Scientist: The target is the universal stress protein UspA from Acidimicrobiales, possibly just one domain of it. Its sequence is: MSEIVIVGAVDTETANMAVDRAAHVAAALGAKLVVVTAYGDDDVEEVGVGSDTYLISTAEVADSFAEQTAARLQATHSIECVAVAQRGKPDDVILDAAKRFEATLIVVGNVRMQGAARLFGSVGNDVTHHAPCDVLVVKTS
The starting binder, a minibinder of 89 residues, is: MKIFVKGNRAVIVFEDKGKTLRVLVNAESPLTEEQIERVKRVGEEMAEYVKSLGIPFNEAKLFIFVFPPDNIVVRLKRGEELIERKKIN

Computed backbone of the complex, before any changes:
């Protein structure tokens, strides 16, 4: 079994830096990368315009985002990349994934998110206190 | 087959034997009409592929991603298991 690296992903430009750094590290280690996305309460999103629309769930949106990220990283870094979306707080989702996959490294960034700004330090502190493995904090600002 | 488009996202819906396959399409910029036609063709081919594997439509998750300049990537899952990934020119 190859080593497993976990990285959390959110749909922001600054989150891409942490995800790209995680992919670079996974490639250097010959490791598999697991991209995880957290989502909150069950809700729906409309796709389409006017009265011709289709409803998809926030779980599906999160799943699609994680898969898109995995597809990009696999293509650009030539690594094995798996995507997981899970309901929960970002820190809990990351920690659960690290335990589930028996990860040897978690990569996090200090990502500023729309509507819920997160400055560096906050996510990294919670993860490093409870992580079952090494943690790499990527500076994104 | 029905398709719903908003900006850089689309959903393609296929039906087979009363089961629905929902194809989630994402791009990094708003989808052009040419890209929409390409992803529709890819979706149709992949829906046939899913049937050929004997996977019920409601057990498959199919994703189509459009990356610059003109790359299309397909990922097929059953549950959380990646069954197939393809790059399409």
Where on the target does this binder sit?

Colleague: Mostly along one target helix, from E60 to Q74, and on the neighbouring stretch from E45 to I56. The binder lays a sheet across both. On its first two strands, F4, K6, R9, V11 and V13 cover the target's V47 and Y54, with F4 also reaching D52 and T53. On its third strand, R22, L24 and N26 meet Y54, E60, S64 and Q68. Its fourth strand sends F63, F65 and F67 along the helix, from D63 to R72, with K61 pairing with D63. On its fifth strand, R75 and K77 form salt bridges with target acids: both with E67, and K77 with D63 too. At the far edge, E80 pairs with the target's R100 and R85 rests on Q74.

Scientist: How far can these contacts and outcomes be trusted?

Colleague: All of it is computed: the structures are models, the verdicts on binding only say how good an interface looks in prediction, and no experiment stands behind either. The starting binder is the template, and a candidate replaces it only if it is predicted to do better.

Scientist: Begin with the fourth strand. What does the change F to T at position 63 do?

Colleague: It is predicted to diminish binding strongly, so the template stays as it is. F63 lies against the target's D63, S64 and E67. With T63 the model finds no placement it can trust, so there are no new contacts to read. A likely reason is size: threonine is much smaller than phenylalanine and leaves far less surface to cover the helix.

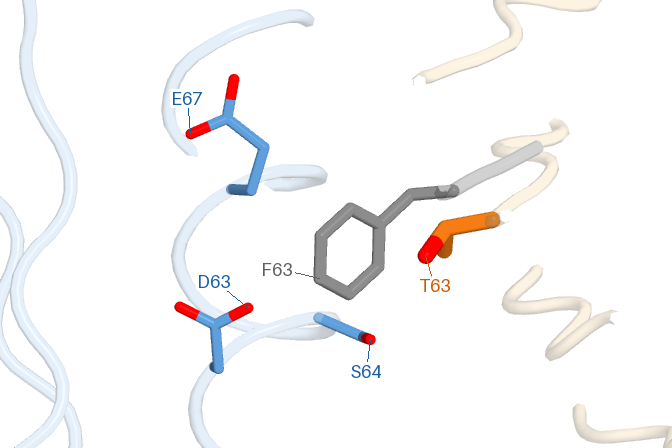
F to T at position 63, with the old side chain in gray, the new one in orange and the target's D63, S64 and E67 in blue. In every panel, a dashed line is a polar contact in that particular model; the discussion ignores those that don't recur across predictions.

Scientist: Next, the first strand: F to L at position 4.

Colleague: This candidate is less likely to bind, by the model, and the template keeps F4. The phenylalanine covers the target's V47, D52, T53 and Y54, while L4 holds the last three but loses V47. The binder's K2 picks up a salt bridge with the target's D52, which evidently doesn't make up the difference. Leucine is greasy too, so the loss probably comes from giving up the broad aromatic ring.

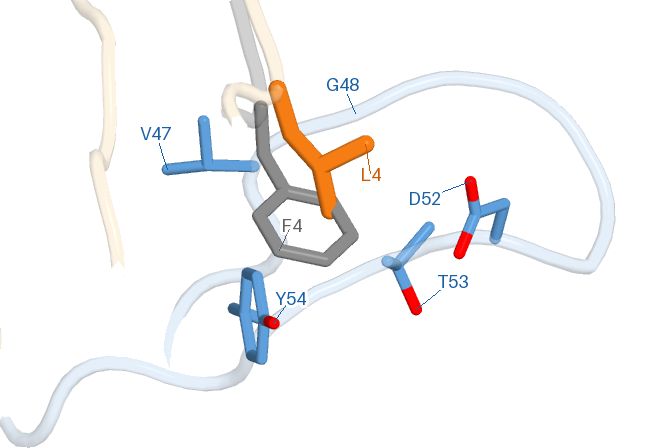
F to L at position 4, shown with the target's V47, G48, D52, T53 and Y54.

Scientist: On the second strand, what about A to M at position 10?

Colleague: The change is predicted to be neutral, and A10 stays. Alanine only grazes the target's V47, and the longer methionine does no more than that. Extra length seems to bring nothing when it finds no new surface to cover.

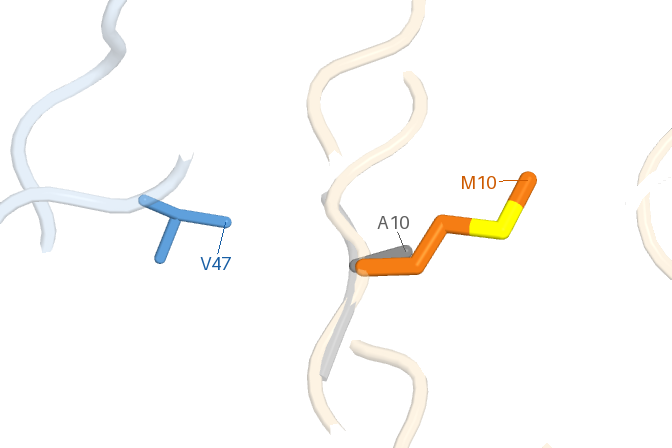
A to M at position 10, shown with the target's V47.

Scientist: Back to position 4, this time F to M.

Colleague: It is predicted to diminish binding, so F4 remains in the template. M4 keeps V47, D52 and Y54 on the target but lets go of T53. Elsewhere, the binder's V73 gains a contact with A71, and its L24 loses S64. Leucine and methionine miss different target residues, yet both do worse than phenylalanine, which again suggests that the flat ring matters here.

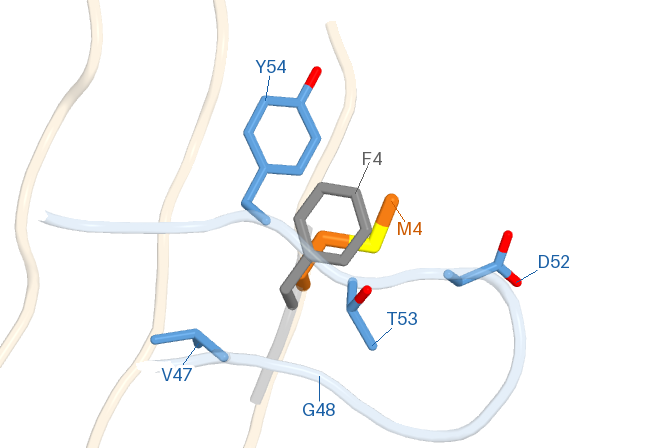
F to M at position 4, shown with the target's V47, G48, D52, T53 and Y54.

Scientist: On the fourth strand, F to Y at position 65 only adds a hydroxyl group. Does that matter?

Colleague: By the model it does: the candidate is less likely to bind, and F65 is kept. The phenylalanine sits on the target's E67, Q68 and A71. Y65 shifts toward Q68, A71 and R72 and leaves E67. Around it, the binder's R22 loses its hydrogen bonds to Y54 and to the backbone of L55, and N26 loses its own to Q68. The added polar group probably fits poorly in this packed spot, and the neighbours' lost bonds may account for much of the drop.

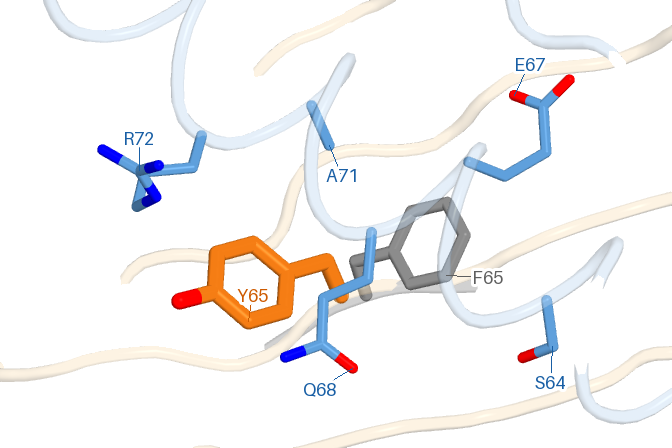
F to Y at position 65, shown with the target's S64, E67, Q68, A71 and R72.

Scientist: V13 faces the target's Y54 from the second strand. What if it changes from V to Y at position 13?

Colleague: That is predicted to be strongly deleterious, and the template keeps V13. Valine packs against Y54, but the tyrosine merely brushes it. The damage spreads to the binder's F4, which loses V47, and to R9, which loses both V47 and its salt bridge with E45. The likely cause is bulk: a side chain this large seems to push the nearby strands out of their fit.

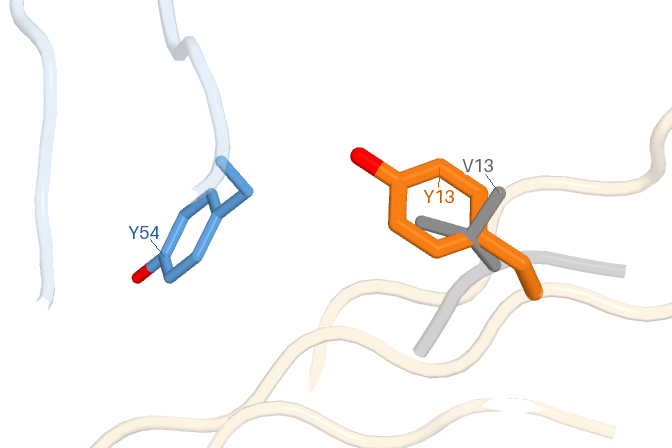
V to Y at position 13, shown with the target's Y54.

Scientist: Now a reversal of charge on the fifth strand: K to E at position 77.

Colleague: Binding is predicted to drop sharply, so K77 stays. The lysine forms salt bridges with the target's D63 and E67 and a hydrogen bond to the backbone of A83. E77 places a negative charge close to E67, which is negative as well. Some new contacts form, including a salt bridge between the binder's E28 and the target's R72, but they don't rescue the candidate. Repulsion between like charges is the plain explanation.

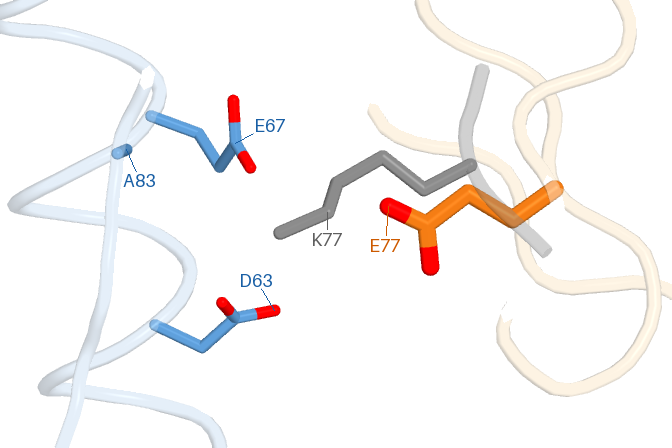
K to E at position 77, shown with the target's D63, E67 and A83.

Scientist: And a change in the binder's helix, Q to N at position 35?

Colleague: Predicted to be neutral, and the template is unchanged. Neither the glutamine nor the slightly shorter asparagine has a steady contact with the target. Both are polar and uncharged, so little separates them at a position away from the interface.

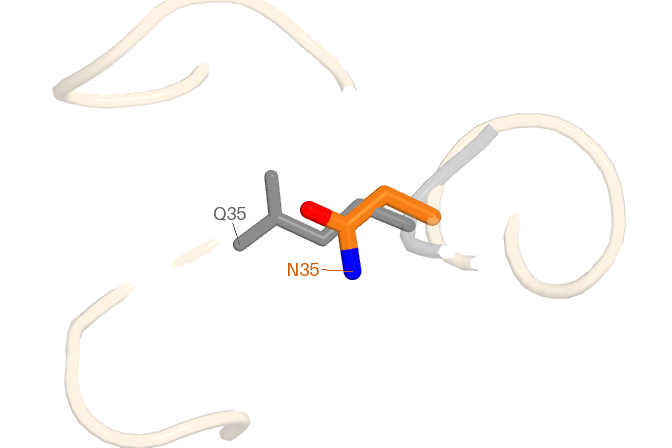
Q to N at position 35, where no target residue is close enough to be drawn.

Scientist: P to G at position 69 is in a loop. Does the stiffness of proline count for anything?

Colleague: Not visibly: the model expects no real difference, and P69 stays. Neither residue keeps a steady contact with the target. Glycine generally makes a loop more flexible, but no cost of that shows up here.

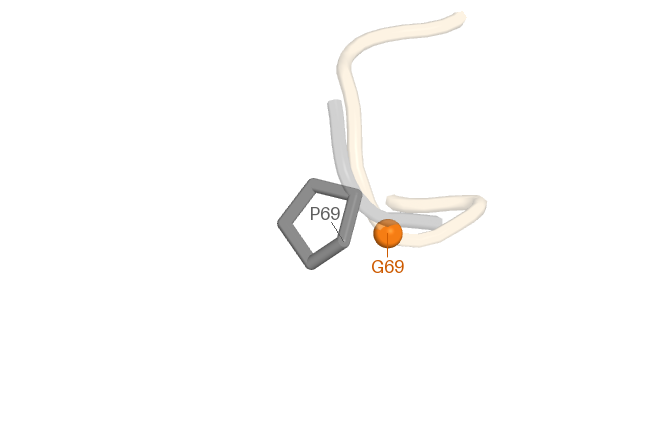
P to G at position 69, where no target residue is close enough to be drawn.

Scientist: At the binder's edge, on strand six, what happens with R to H at position 85?

Colleague: This change is predicted to boost binding, and it is carried forward: the template now has H85. The arginine touches only the target's Q74, whereas the histidine covers both Q74 and A71. Nearby, the binder's R75 gains A70 and its E80 gains V84. A compact ring that is still polar probably suits a surface made of a small alanine beside a polar glutamine.

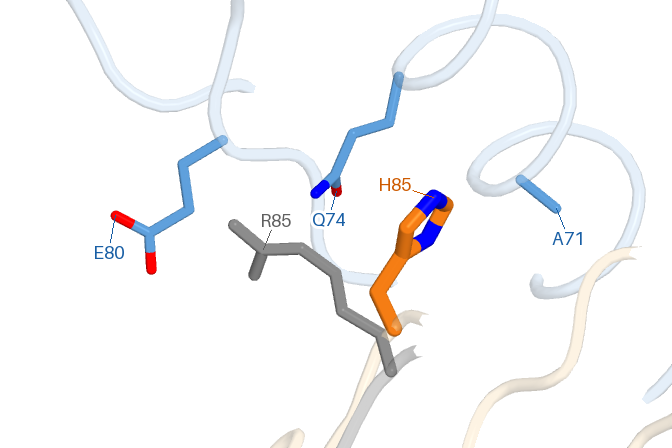
R to H at position 85, shown with the target's A71, Q74 and E80.

Scientist: With H85 in place, consider its neighbour on the same strand: K to E at position 87.

Colleague: The candidate is more likely to bind, by the model, so E87 joins H85 in the template. The lysine has no steady contact with the target, while the glutamate rests against A75. That is a small gain in contact, and no target partner for the new negative charge appears, so the contacts explain the improvement only in part.

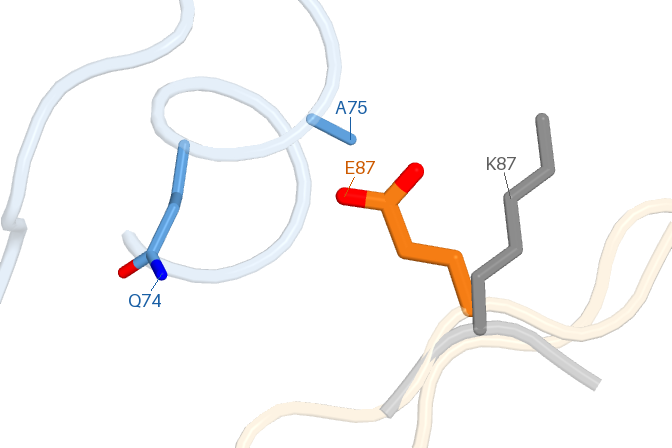
K to E at position 87, shown with the target's Q74 and A75.

Scientist: Return to position 77, but keep the positive charge: K to R.

Colleague: It is predicted to be neutral, and K77 is retained. R77 keeps the salt bridges with the target's D63 and E67, though the hydrogen bond to the backbone of A83 disappears. Holding on to the charge pairs seems to be enough to leave the prediction level.

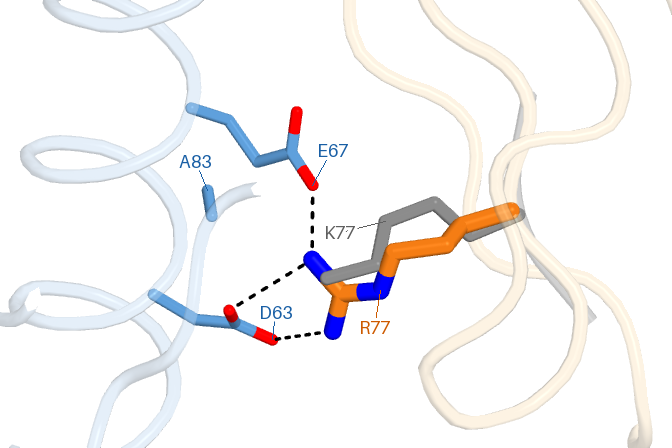
K to R at position 77, shown with the target's D63, E67 and A83.

Scientist: On the second strand, V to M at position 11 swaps one greasy side chain for a longer one.

Colleague: The model sees no meaningful change, so the template keeps V11. M11 still packs on the target's Y54 but gives up V47. The binder's F4 and R9 lose V47 as well, and V13 loses Y54. With so many contacts gone, a drop would be no surprise, and the contacts don't explain why none is predicted.

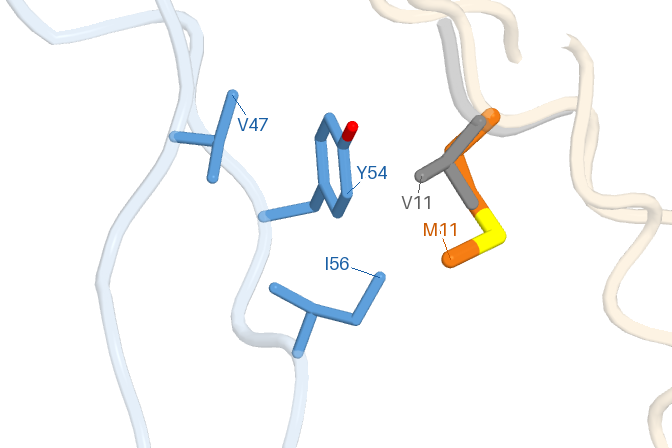
V to M at position 11, shown with the target's V47, Y54 and I56.

Scientist: Then what if position 77 loses its charge altogether, K to N?

Colleague: Again the prediction is neutral, and K77 stays. N77 has neither salt bridge and no hydrogen bond to the backbone of A83, but it does form a hydrogen bond with the target's E67. Set beside K to E, this suggests that a positive charge isn't essential here, while a negative one is harmful.

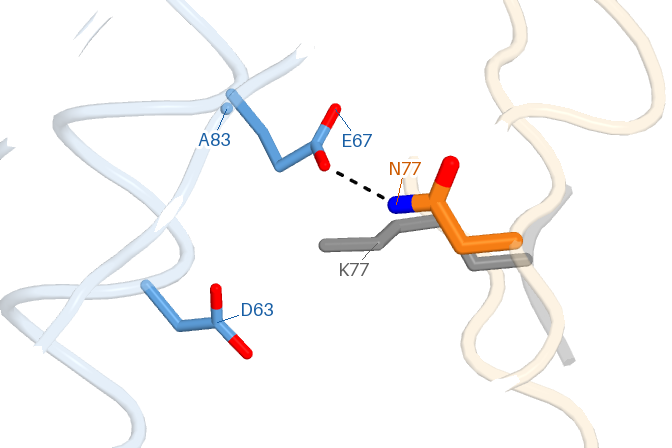
K to N at position 77, shown with the target's D63, E67 and A83.

Scientist: Position 85 now holds a histidine. Would a greasier ring do, H to F?

Colleague: It is predicted to diminish binding, and H85 stays. F85 keeps the target's Q74 but trades A71 for A75. The binder's R75 also loses A70, and K77 loses its salt bridge with D63. So a ring alone isn't sufficient: the polar character of histidine probably helps beside Q74, though the losses at R75 and K77 may contribute too.

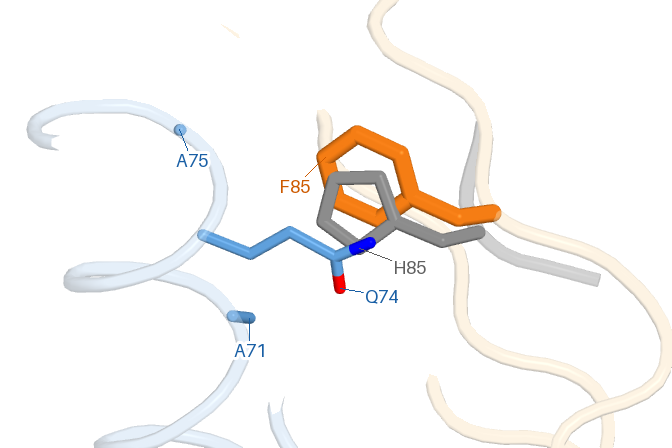
H to F at position 85, shown with the target's A71, Q74 and A75.

Scientist: And the other edge position, E to Y at position 87?

Colleague: This one is less likely to bind, by the model, so E87 is kept. The glutamate's contact with the target's A75 is lost, and the tyrosine finds no steady contact of its own. Its larger ring probably doesn't settle against such a small residue.

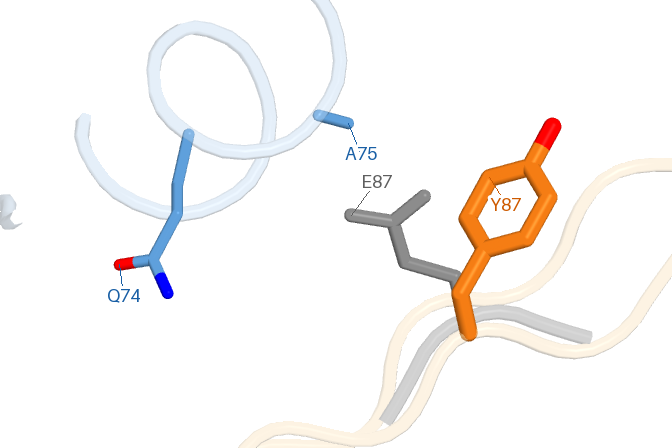
E to Y at position 87, shown with the target's Q74 and A75.

Scientist: The binder's E80 pairs with the target's R100. What does E to Q at position 80 cost?

Colleague: Nothing noticeable: the change is predicted to be neutral, and the template keeps E80. The salt bridge goes, and Q80 makes only light contact with A83, V84 and R100. That pairing, out in a loop, seems to add little to the predicted binding.

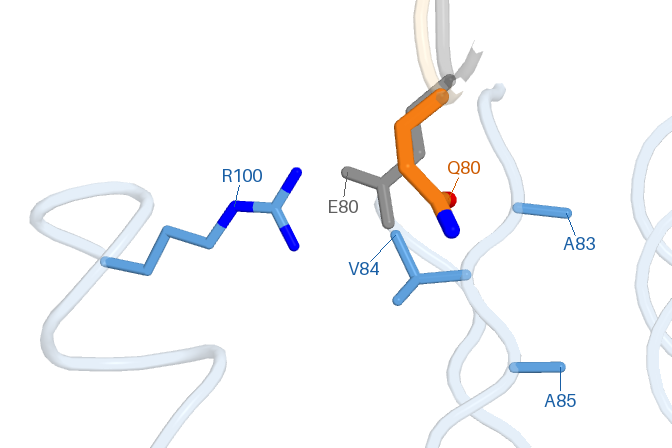
E to Q at position 80, shown with the target's A83, V84, A85 and R100.

Scientist: On the first strand, V to Y at position 5 is a large step up in size.

Colleague: Even so, the prediction barely moves, and V5 remains. Both side chains only skim the target's V47, G48 and V49. The binder's K6 exchanges V47 for V49, an even trade. The extra bulk appears to be tolerated here without being put to use.

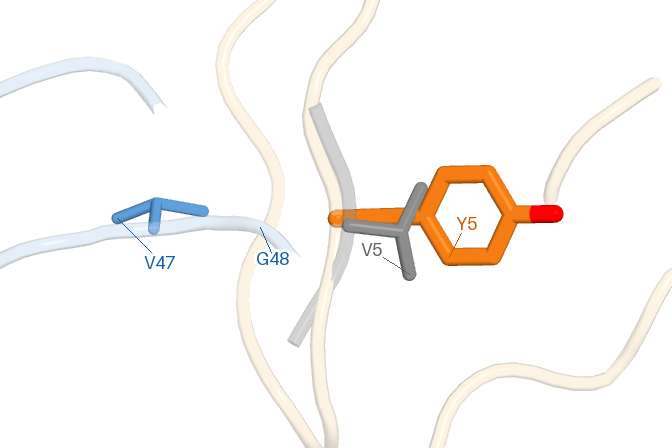
V to Y at position 5, shown with the target's V47 and G48.

Scientist: R22 has several contacts on the third strand. What follows from R to Q at position 22?

Colleague: The outcome is predicted to be neutral, so R22 stays. The arginine packs on the target's Y54 and hydrogen-bonds to it, bonds to the backbone of L55 and forms a salt bridge with E60. Q22 keeps both contacts with Y54 and replaces the salt bridge with a hydrogen bond to E60, losing only the bond to L55. A polar side chain that still reaches both residues seems to be sufficient.

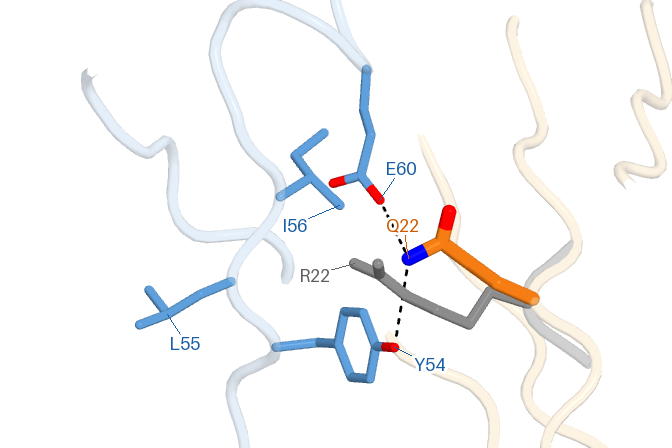
R to Q at position 22, shown with the target's Y54, L55, I56 and E60.

Scientist: So which sequence comes out on top, and how does it compare with the start?

Colleague: The best is the template with two changes, R to H at position 85 and K to E at position 87. It is predicted to bind far better than the starting binder, and the model is confident of its interface. Its full sequence is: MKIFVKGNRAVIVFEDKGKTLRVLVNAESPLTEEQIERVKRVGEEMAEYVKSLGIPFNEAKLFIFVFPPDNIVVRLKRGEELIEHKEIN

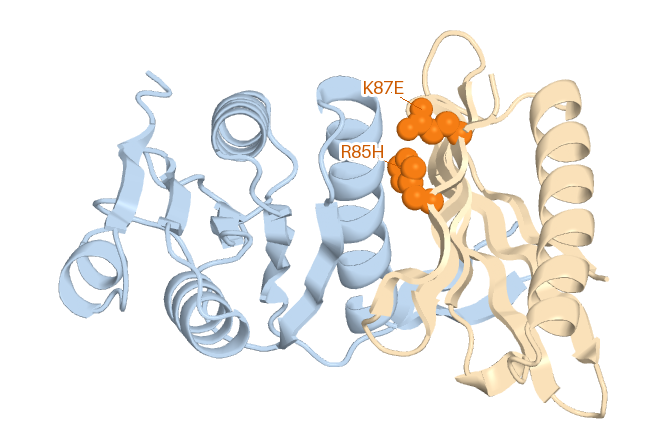
The whole final complex, with the target in pale blue, the binder in pale orange and the side chains that differ from the start as orange spheres.

Scientist: What, then, does this target want from a binder?

Colleague: Above all, the predictions favor aromatic side chains against its helix and the strand beside it. Phenylalanine at position 4 does better than leucine or methionine over V47, D52, T53 and Y54. At position 63, shrinking it to threonine is costly beside D63, S64 and E67, and at position 65 even a tyrosine does worse. F67 lies on Q68, A71 and R72 in the same way, but it is never varied, so its importance is only a guess.

Scientist: And the charged part of the site?

Colleague: The target's D63 and E67 make it acidic, so the predictions favor keeping negative charge away from position 77. Lysine, arginine and asparagine all come out level there, and only glutamate fails. K61 and R75 pair with the same acids and look sensible to keep, though neither is tested. Not every salt bridge matters equally: glutamine can stand in for R22 near E60, or for E80 near R100, without a predicted loss.

Scientist: What about the far edge, around A71, Q74 and A75?

Colleague: It favors a compact, polar ring at position 85, where histidine does better than either arginine or phenylalanine. At position 87, glutamate does better than lysine or tyrosine, for reasons the contacts only partly show.

Scientist: And what should a designer avoid?

Colleague: Bulk where the fit is tight, as with tyrosine at position 13 against Y54. A small greasy residue such as valine is favored there. Size is less of a worry at positions 5, 10 and 11, where larger side chains are tolerated but bring no predicted gain. Positions 35 and 69, away from the target, offer little either way in the changes tried. The predictions favor keeping the phenylalanines, keeping acids away from D63 and E67, and looking for improvement at the edge.